The target was a DUF2147 domain-containing protein from an unclassified Sphingomonas.

Target sequence: MSTGISSTTSRVTMFSLLASALLTASIAANAATAEDAILGQWRSQERGGITAFHRCGSAICGQVVDGASLRANPDLRDVKNSDKTLRSRKVKGLVVLQNFKGGPHEWKGGPLYDPDRGMGVESGTIKMIDRNTLKVTGCFARFICQSEVMTRIR

Starting minibinder sequence: PKFTDEKVKEYLGGEEIAEQVIEGAKDKENRKTLREMLKKANPDSYVAQLPKYAFDKYLAEHPEDDNQ

Structure prediction before any mutation:
């Protein structure tokens, strides 16, 4: 995070007669970097699955890009889902993390769904540990939780 | 799909979940919340079956906390 140089603002003011070059330098604060940094593709450290985070309205959602099961079967369907009417849907592209709101470094939302098990939980948290590391936590009854660490892919 | 101590070890993160349930069940508000959620849960869901197994085990060992 860069601290703005206050002398830069003073020099723009002090040199306002020359300010046309300095006025074109709109220095955007890096505060939005963490909010935008969650967007993109991330690999699960433990399971190797790849999730793409994207905006869904004012929220963040995550969808399946790849995984060990998809590498073995690219046409994999959601066959383990407890809802029989959903079993024919493709796993690739499936939105598995929904409606995460907040930021710039912690989002809360849900549901979270795991097609490898055919199961989900109602709520969870995403934490940006650093620019290249997320911790995704899903919880049952608030205190029974599982976490995954994800690392950025480009 | 009944859980046992051996099946808990085979389930990814299962020992961690069981430990969380047992430690959390020492708190009265957590027991209340867990009872409410287990009543609502799909009984065939693995997400509910493991916490239920661990909670039943806790209560068997702490009968003073049954119904509290």
């Amino acid at each position: 995070m860069s601290t703005g140089i206050s002398s830069t603002t003073s020099r723009v003011t002090m040199f306002s007669l020359l300010a046309s070059a300095l006025l074109t330098a709109s220095i955007a604060a890096n505060a939005a970097t963490a909010e935008d940094a969650i967007l993109g593709q991330w690999r699960s450290q433990e399971r190797g699955g790849i999730t793409a985070f994207h905006r869904c309205g004012s929220a963040i959602c995550g969808q399946v890009v790849d995984g060990a099961s998809l590498r073995a079967n690219p046409d994999l369907r959601d066959v383990k889902n407890s809802d029989k009417t959903l079993r024919s849907r493709k796993v690739k592209g499936l939105v598995v993390l929904q409606n995460f709101k907040g930021g710039p470094h912690e989002w809360k939302g849900g549901p979270l769904y795991d097609p490898d098990r055919g199961m989900g939980v109602e709520s969870g948290t995403i934490k940006m540990i650093d620019r290249n590391t997320l911790k995704v936590t899903g919880c049952f009854a608030r205190f029974i939780c599982q976490s995954e660490v994800m690392t950025r892919i480009r | 799909p009944k859980f046992t101590d051996e099946k808990v070890k085979e389930y990814l993160g299962g020992e961690e979940i069981a430990e969380q349930v047992i430690e959390g069940a020492k708190d009265k508000e957590n027991r209340k919340t867990l009872r409410e959620m287990l009543k609502k849960a799909n009984p065939d869901s693995y997400v509910a079956q493991l916490p239920k197994y661990a909670f039943d085990k806790y209560l068997a060992e702490h009968p003073e906390d049954d119904n509290q």

All structures and binding effects here were computed, and only experiments could confirm them.

## Design 1: L34Y

L34Y in the binder was predicted to weaken binding greatly. Leu34, in helix 3, had rested against the target's Phe140 and Phe143. The larger, more polar tyrosine may have fitted poorly there, but the complex could not be modelled reliably.

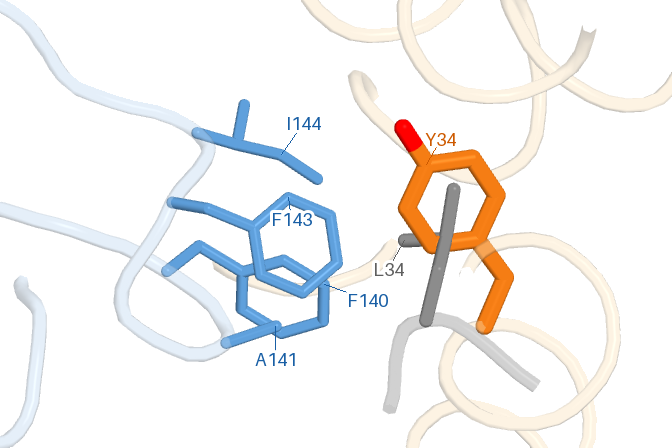
L34Y near target Phe140 and Phe143, with the old side chain gray, the new one orange and target residues blue. Throughout, dashed lines are the polar contacts of just the one model drawn; the description keeps to bonds found in a majority of the models.

## Design 2: L12P/P51L

The verdict on L12P/P51L was much improved predicted binding, and this became the baseline. In the loop, Pro12 largely gave up leucine's contacts with target Glu46, Arg47, Arg117 and Gln146. In helix 4, Leu51 met target Ile144, whereas proline had met Phe140. Leucine suits both a helix and a nonpolar partner, a plausible advantage, although the swaps came together.

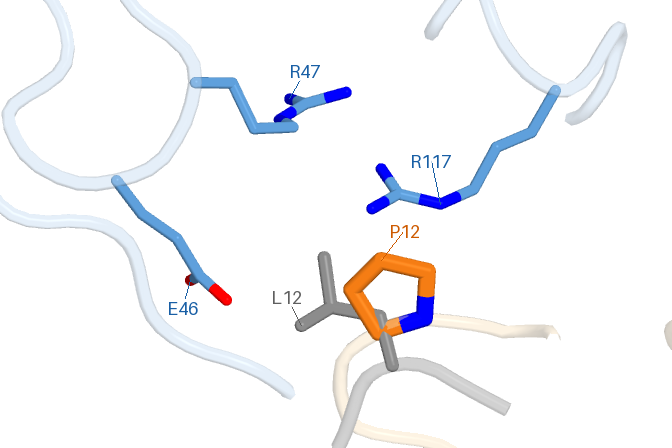
L12P beside target Glu46, Arg47 and Arg117.

## Design 3: Y11S/Q20N

Y11S/Q20N came out as a large predicted loss. The binder's Tyr11 had lain against target Arg117 and Met119, while serine offered only a hydrogen bond to Arg117. Gln20, in helix 2, had touched target Ile144 and hydrogen-bonded to the Cys145 backbone, and asparagine seemed too short to do the same.

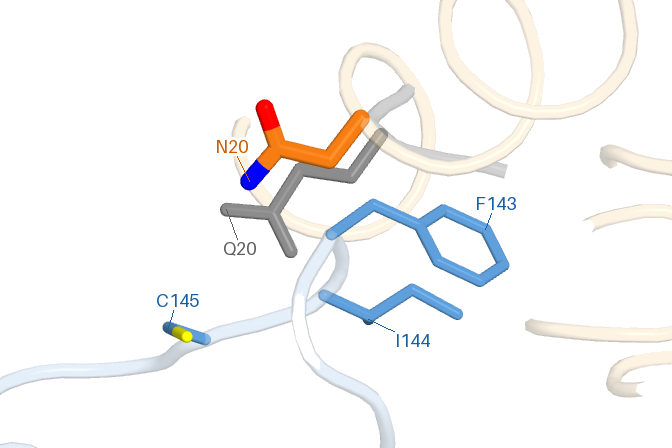
Q20N beside target Phe143, Ile144 and Cys145.

## Design 4: P12L

Once P12L was made, recognition of the target was expected to continue about unaltered, and the baseline kept Pro12. The restored leucine contacted target Arg47 and Arg117, while contacts with Ile144 and Ala141 were lost elsewhere. This reversal pointed to P51L as the source of the earlier gain.

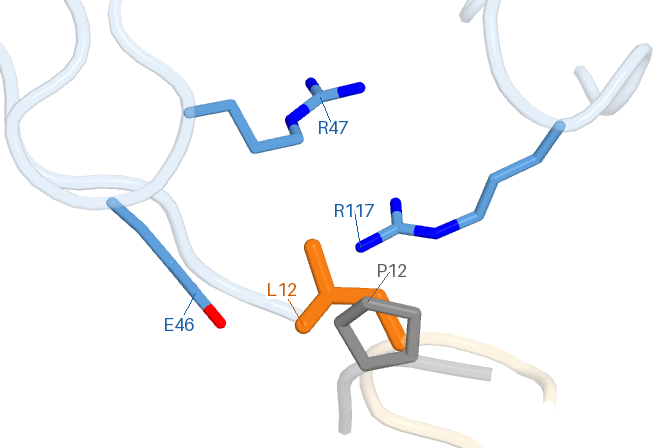
P12L near target Glu46, Arg47 and Arg117.

## Design 5: A48M

With A48M in place, the target was predicted to be engaged better than by the baseline, and the swap was kept. Ala48, in helix 4, had lacked a stable partner. Methionine reached target Phe140, probably helping by covering the ring with its flexible, nonpolar chain. Elsewhere, binder Tyr11 and Glu16 gained hydrogen bonds to target Arg117 and Gln146, respectively, and binder Asp44 met target Lys84.

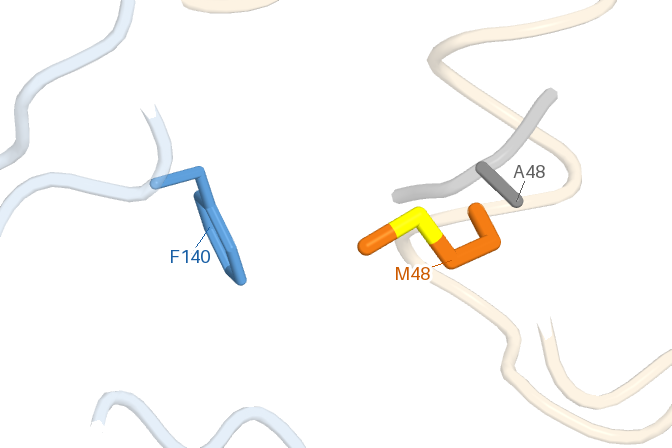
A48M beside target Phe140.

## Design 6: Y46D/V47I

Y46D/V47I in the binder's helix 4 weakened computed binding. Asp46 formed a salt bridge with target Lys80, which tyrosine had only grazed, and Ile47 added target Arg117 to valine's partners, Met119 and Phe140. However, binder Tyr11 and Glu16 lost their hydrogen bonds, perhaps outweighing the new contacts.

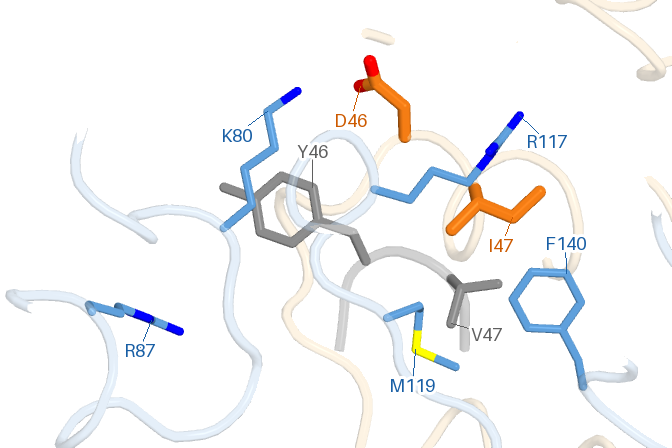
Y46D/V47I among target Lys80, Arg117, Met119 and Phe140.

## Design 7: N30I

For N30I, the verdict was reduced predicted binding. Asn30, in helix 3, had leaned on target Phe143 and hydrogen-bonded to Arg142. Isoleucine kept the ring contact but could not supply that bond, suggesting that a polar group was useful here.

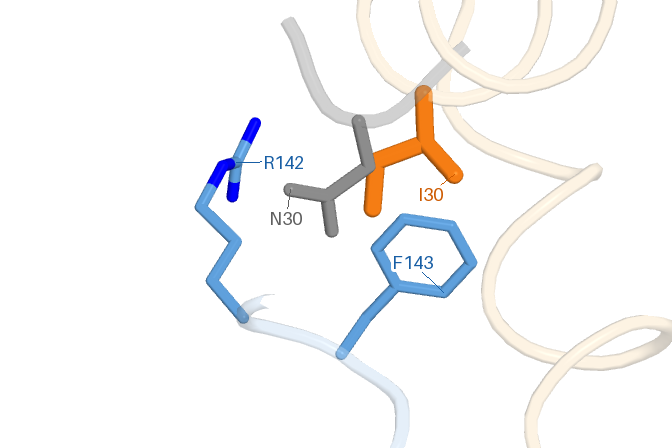
N30I beside target Arg142 and Phe143.

## Design 8: Y11I/P12Q

Y11I/P12Q registered as a predicted loss. Both original loop residues had held target Arg117 through packing and hydrogen bonds. Ile11 found no lasting partner, and Gln12 turned to target Glu46 and Arg47. The binder shifted and lost its salt bridge to target Lys84, so the new contacts apparently did not repay the old.

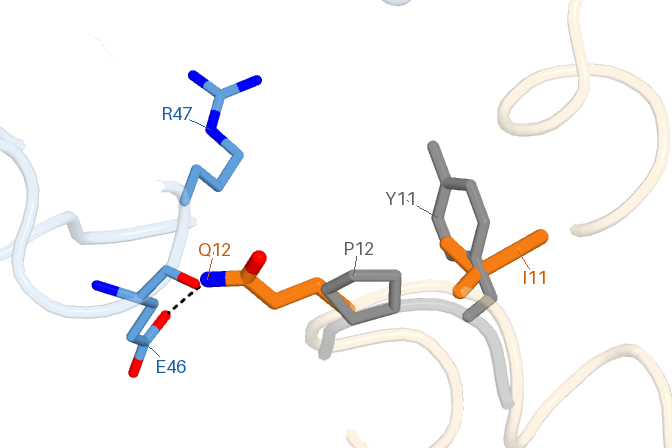
Y11I/P12Q near target Glu46 and Arg47, with the old binder laid onto the new pose.

## Design 9: Y11N

After Y11N, recognition of the target was expected to deteriorate. The binder's Tyr11 had lain against target Arg117 and hydrogen-bonded to its backbone, and asparagine did neither. Polarity alone seemed a poor substitute for tyrosine's reach and broad ring.

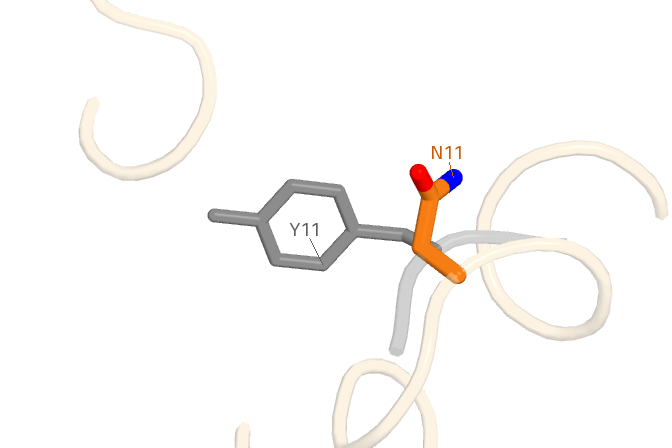
Y11N with the old binder laid onto the new pose and no target residue close enough to draw.

## Design 10: P12L/V47I

With P12L/V47I in place, modelled engagement was worse than the baseline's. Binder Leu12 kept proline's contacts with target Arg117 and added Arg47, while binder Ile47 retained valine's partners. The hydrogen bond from binder Glu16 to target Gln146 disappeared, but the local contacts did not explain the decline.

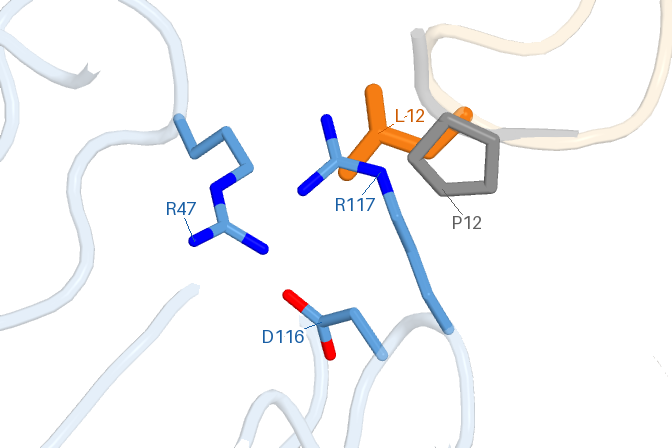
P12L near target Arg47, Asp116 and Arg117.

## Design 11: G13L

G13L in the binder's loop was predicted to weaken binding. Leucine pressed against target Arg117 and Gln146, which glycine had only brushed, but binder Tyr11 and Pro12 lost their packing against that arginine. The added bulk, or the loss of glycine's flexibility, may have disturbed the loop.

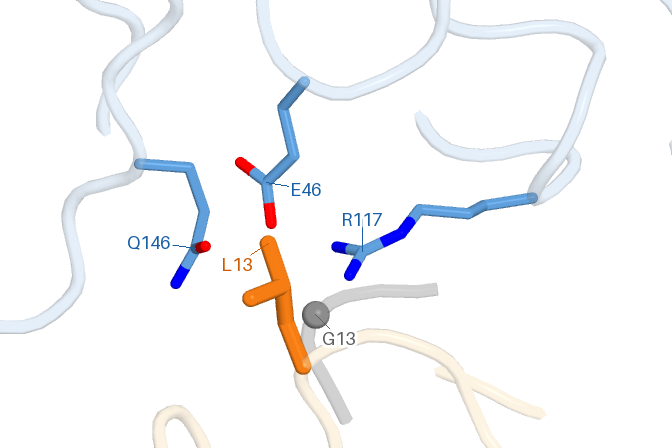
G13L beside target Glu46, Arg117 and Gln146.

## Design 12: G24R/Y46H

The computed verdict on G24R/Y46H was sharply reduced binding. In helix 2, Arg24 reached target Phe143 and Ile144, where glycine had made little contact, while binder His46 lost even tyrosine's faint contacts. Binder Asp44 also let go of target Lys84. The two swaps' effects could not be separated here.

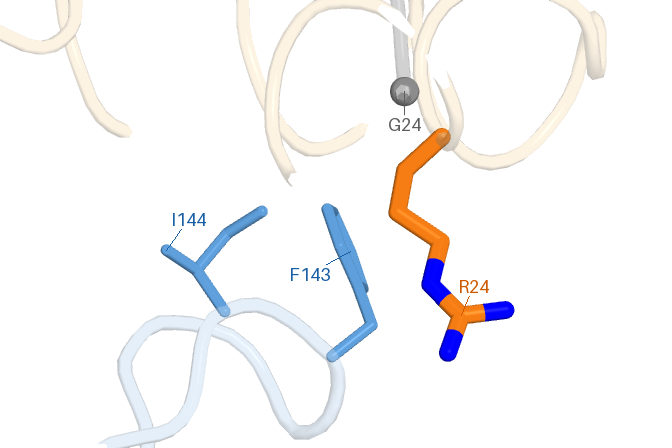
G24R beside target Phe143 and Ile144.

## Design 13: D44N

D44N was assessed as a predicted loss. Asp44, in a binder loop, had formed a salt bridge with target Lys84, whereas asparagine only skimmed Ser82, Lys84 and Arg87. Because the swap roughly preserved size, the missing negative charge was the likely cause.

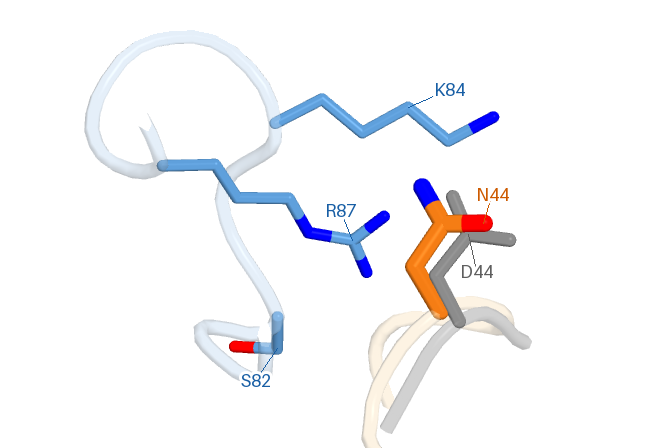
D44N near target Ser82, Lys84 and Arg87.

## Design 14: V21A/D44S

Once V21A/D44S was made, recognition was predicted to decline. Alanine in helix 2 scarcely reached valine's partner, target Ile144, and binder Ser44 lost the salt bridge to target Lys84. Either the nonpolar or the charged contact could have mattered.

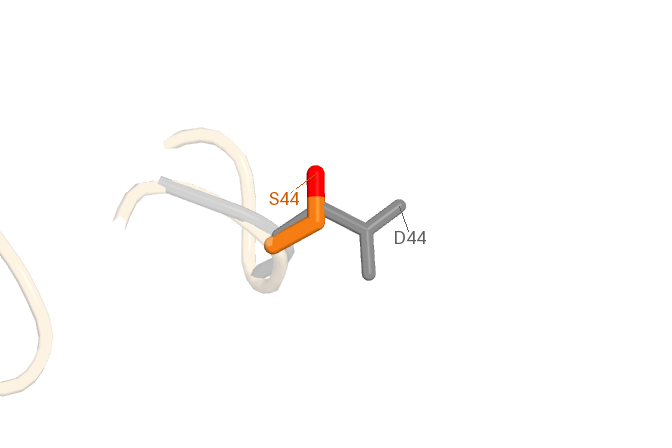
D44S with the old binder overlaid on the new pose and no target residue near enough to show.

## Design 15: Q20W/N30V

With Q20W/N30V, the target was predicted to be engaged far worse than by the baseline. The swaps removed the amides that had hydrogen-bonded to the target's Cys145 backbone and Arg142. No trustworthy arrangement of the complex emerged, so the new contacts remained unknown.

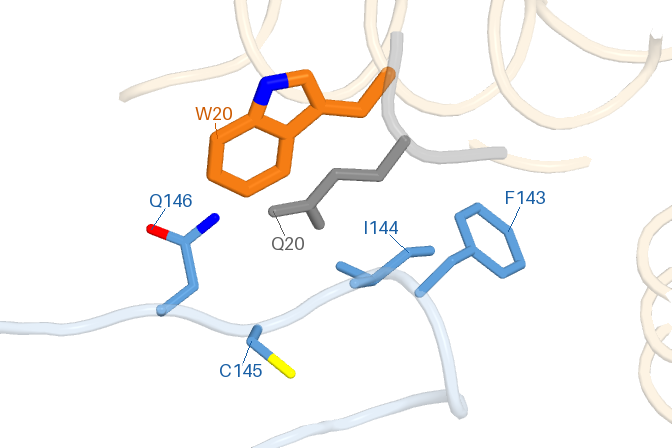
Q20W near target Phe143, Ile144, Cys145 and Gln146.

## Design 16: G24R

G24R alone weakened the binder's modelled hold on the target. Unlike glycine, arginine lay along target Phe143 and Ile144 and hydrogen-bonded to the Phe143 backbone. Among other losses, binder Leu51 left target Ile144, so filling this space may have displaced more useful contacts.

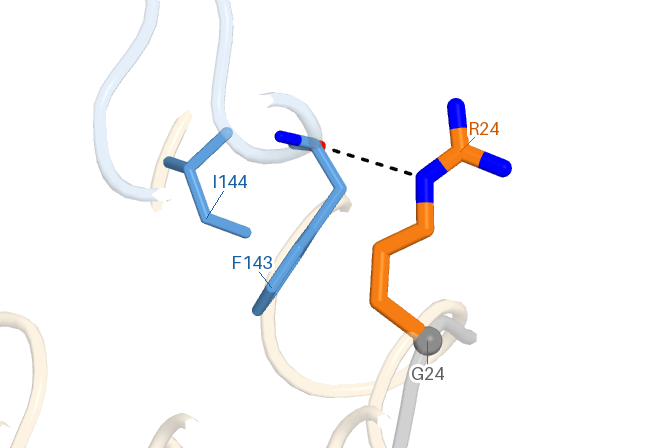
G24R against target Phe143 and Ile144.

## Design 17: N30G/L34H

The verdict on N30G/L34H was lower predicted affinity. Both helix 3 positions had covered target Phe143. Gly30 hardly reached it and lost the bond to target Arg142, while binder His34 merely brushed target Ile144. Uncovering the ring probably contributed.

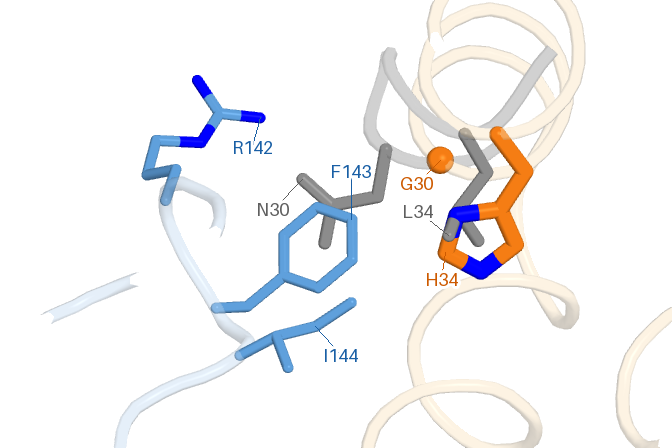
N30G/L34H beside target Arg142, Phe143 and Ile144.

## Design 18: P1M/V47I

P1M/V47I came out as a predicted gain and was kept. Neither residue at binder position 1 made lasting contact with the target, and Ile47, like valine, sat against target Met119 and Phe140. Isoleucine may have fitted more snugly, but it had also appeared in two poorer designs, so the contacts left the gain unexplained.

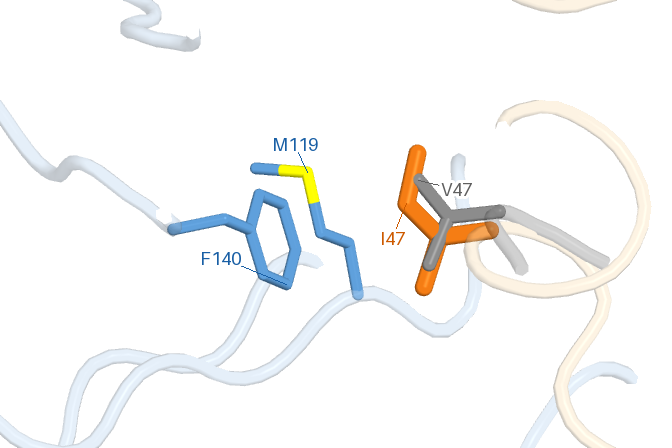
V47I beside target Met119 and Phe140.

## What the predictions favored

The best design was design 18, which carried P1M/L12P/V47I/A48M/P51L and was predicted to bind far better than the start, with a confidently modelled interface.

Final sequence: MKFTDEKVKEYPGGEEIAEQVIEGAKDKENRKTLREMLKKANPDSYIMQLLKYAFDKYLAEHPEDDNQ

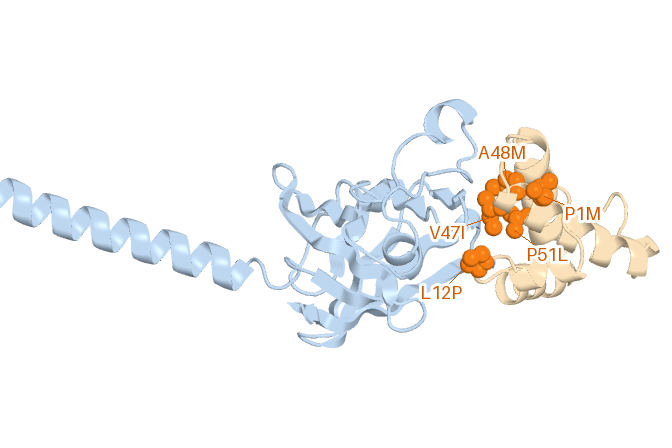
The final complex, with the target pale blue, the binder pale orange and side chains changed from the start as orange spheres.

The predictions favored nonpolar cover for the target's hydrophobic residues. Binder Met37, Ile47 and Met48 lay on Phe140, binder Leu34 on Phe143, and binder Val21 and Leu51 on Ile144. Leu51 and Met48 were the best-supported improvements.

Around this patch, they favored specific polar partners: binder Tyr11 for target Arg117, binder Gln20 for the target's Cys145 backbone, and a negative charge at binder position 44 for target Lys84. Asparagine was preferred at binder position 30, although its hydrogen bond was absent from the final model.

They disfavored bulky replacements for binder Gly13 and Gly24, polar rings at position 34, and smaller side chains at 11, 20 and 21, though several of these were seen only in paired swaps. New contacts were generally not worth disturbing established ones, such as the hydrogen bond from binder Glu16 to target Gln146, which many of the poorer designs lost.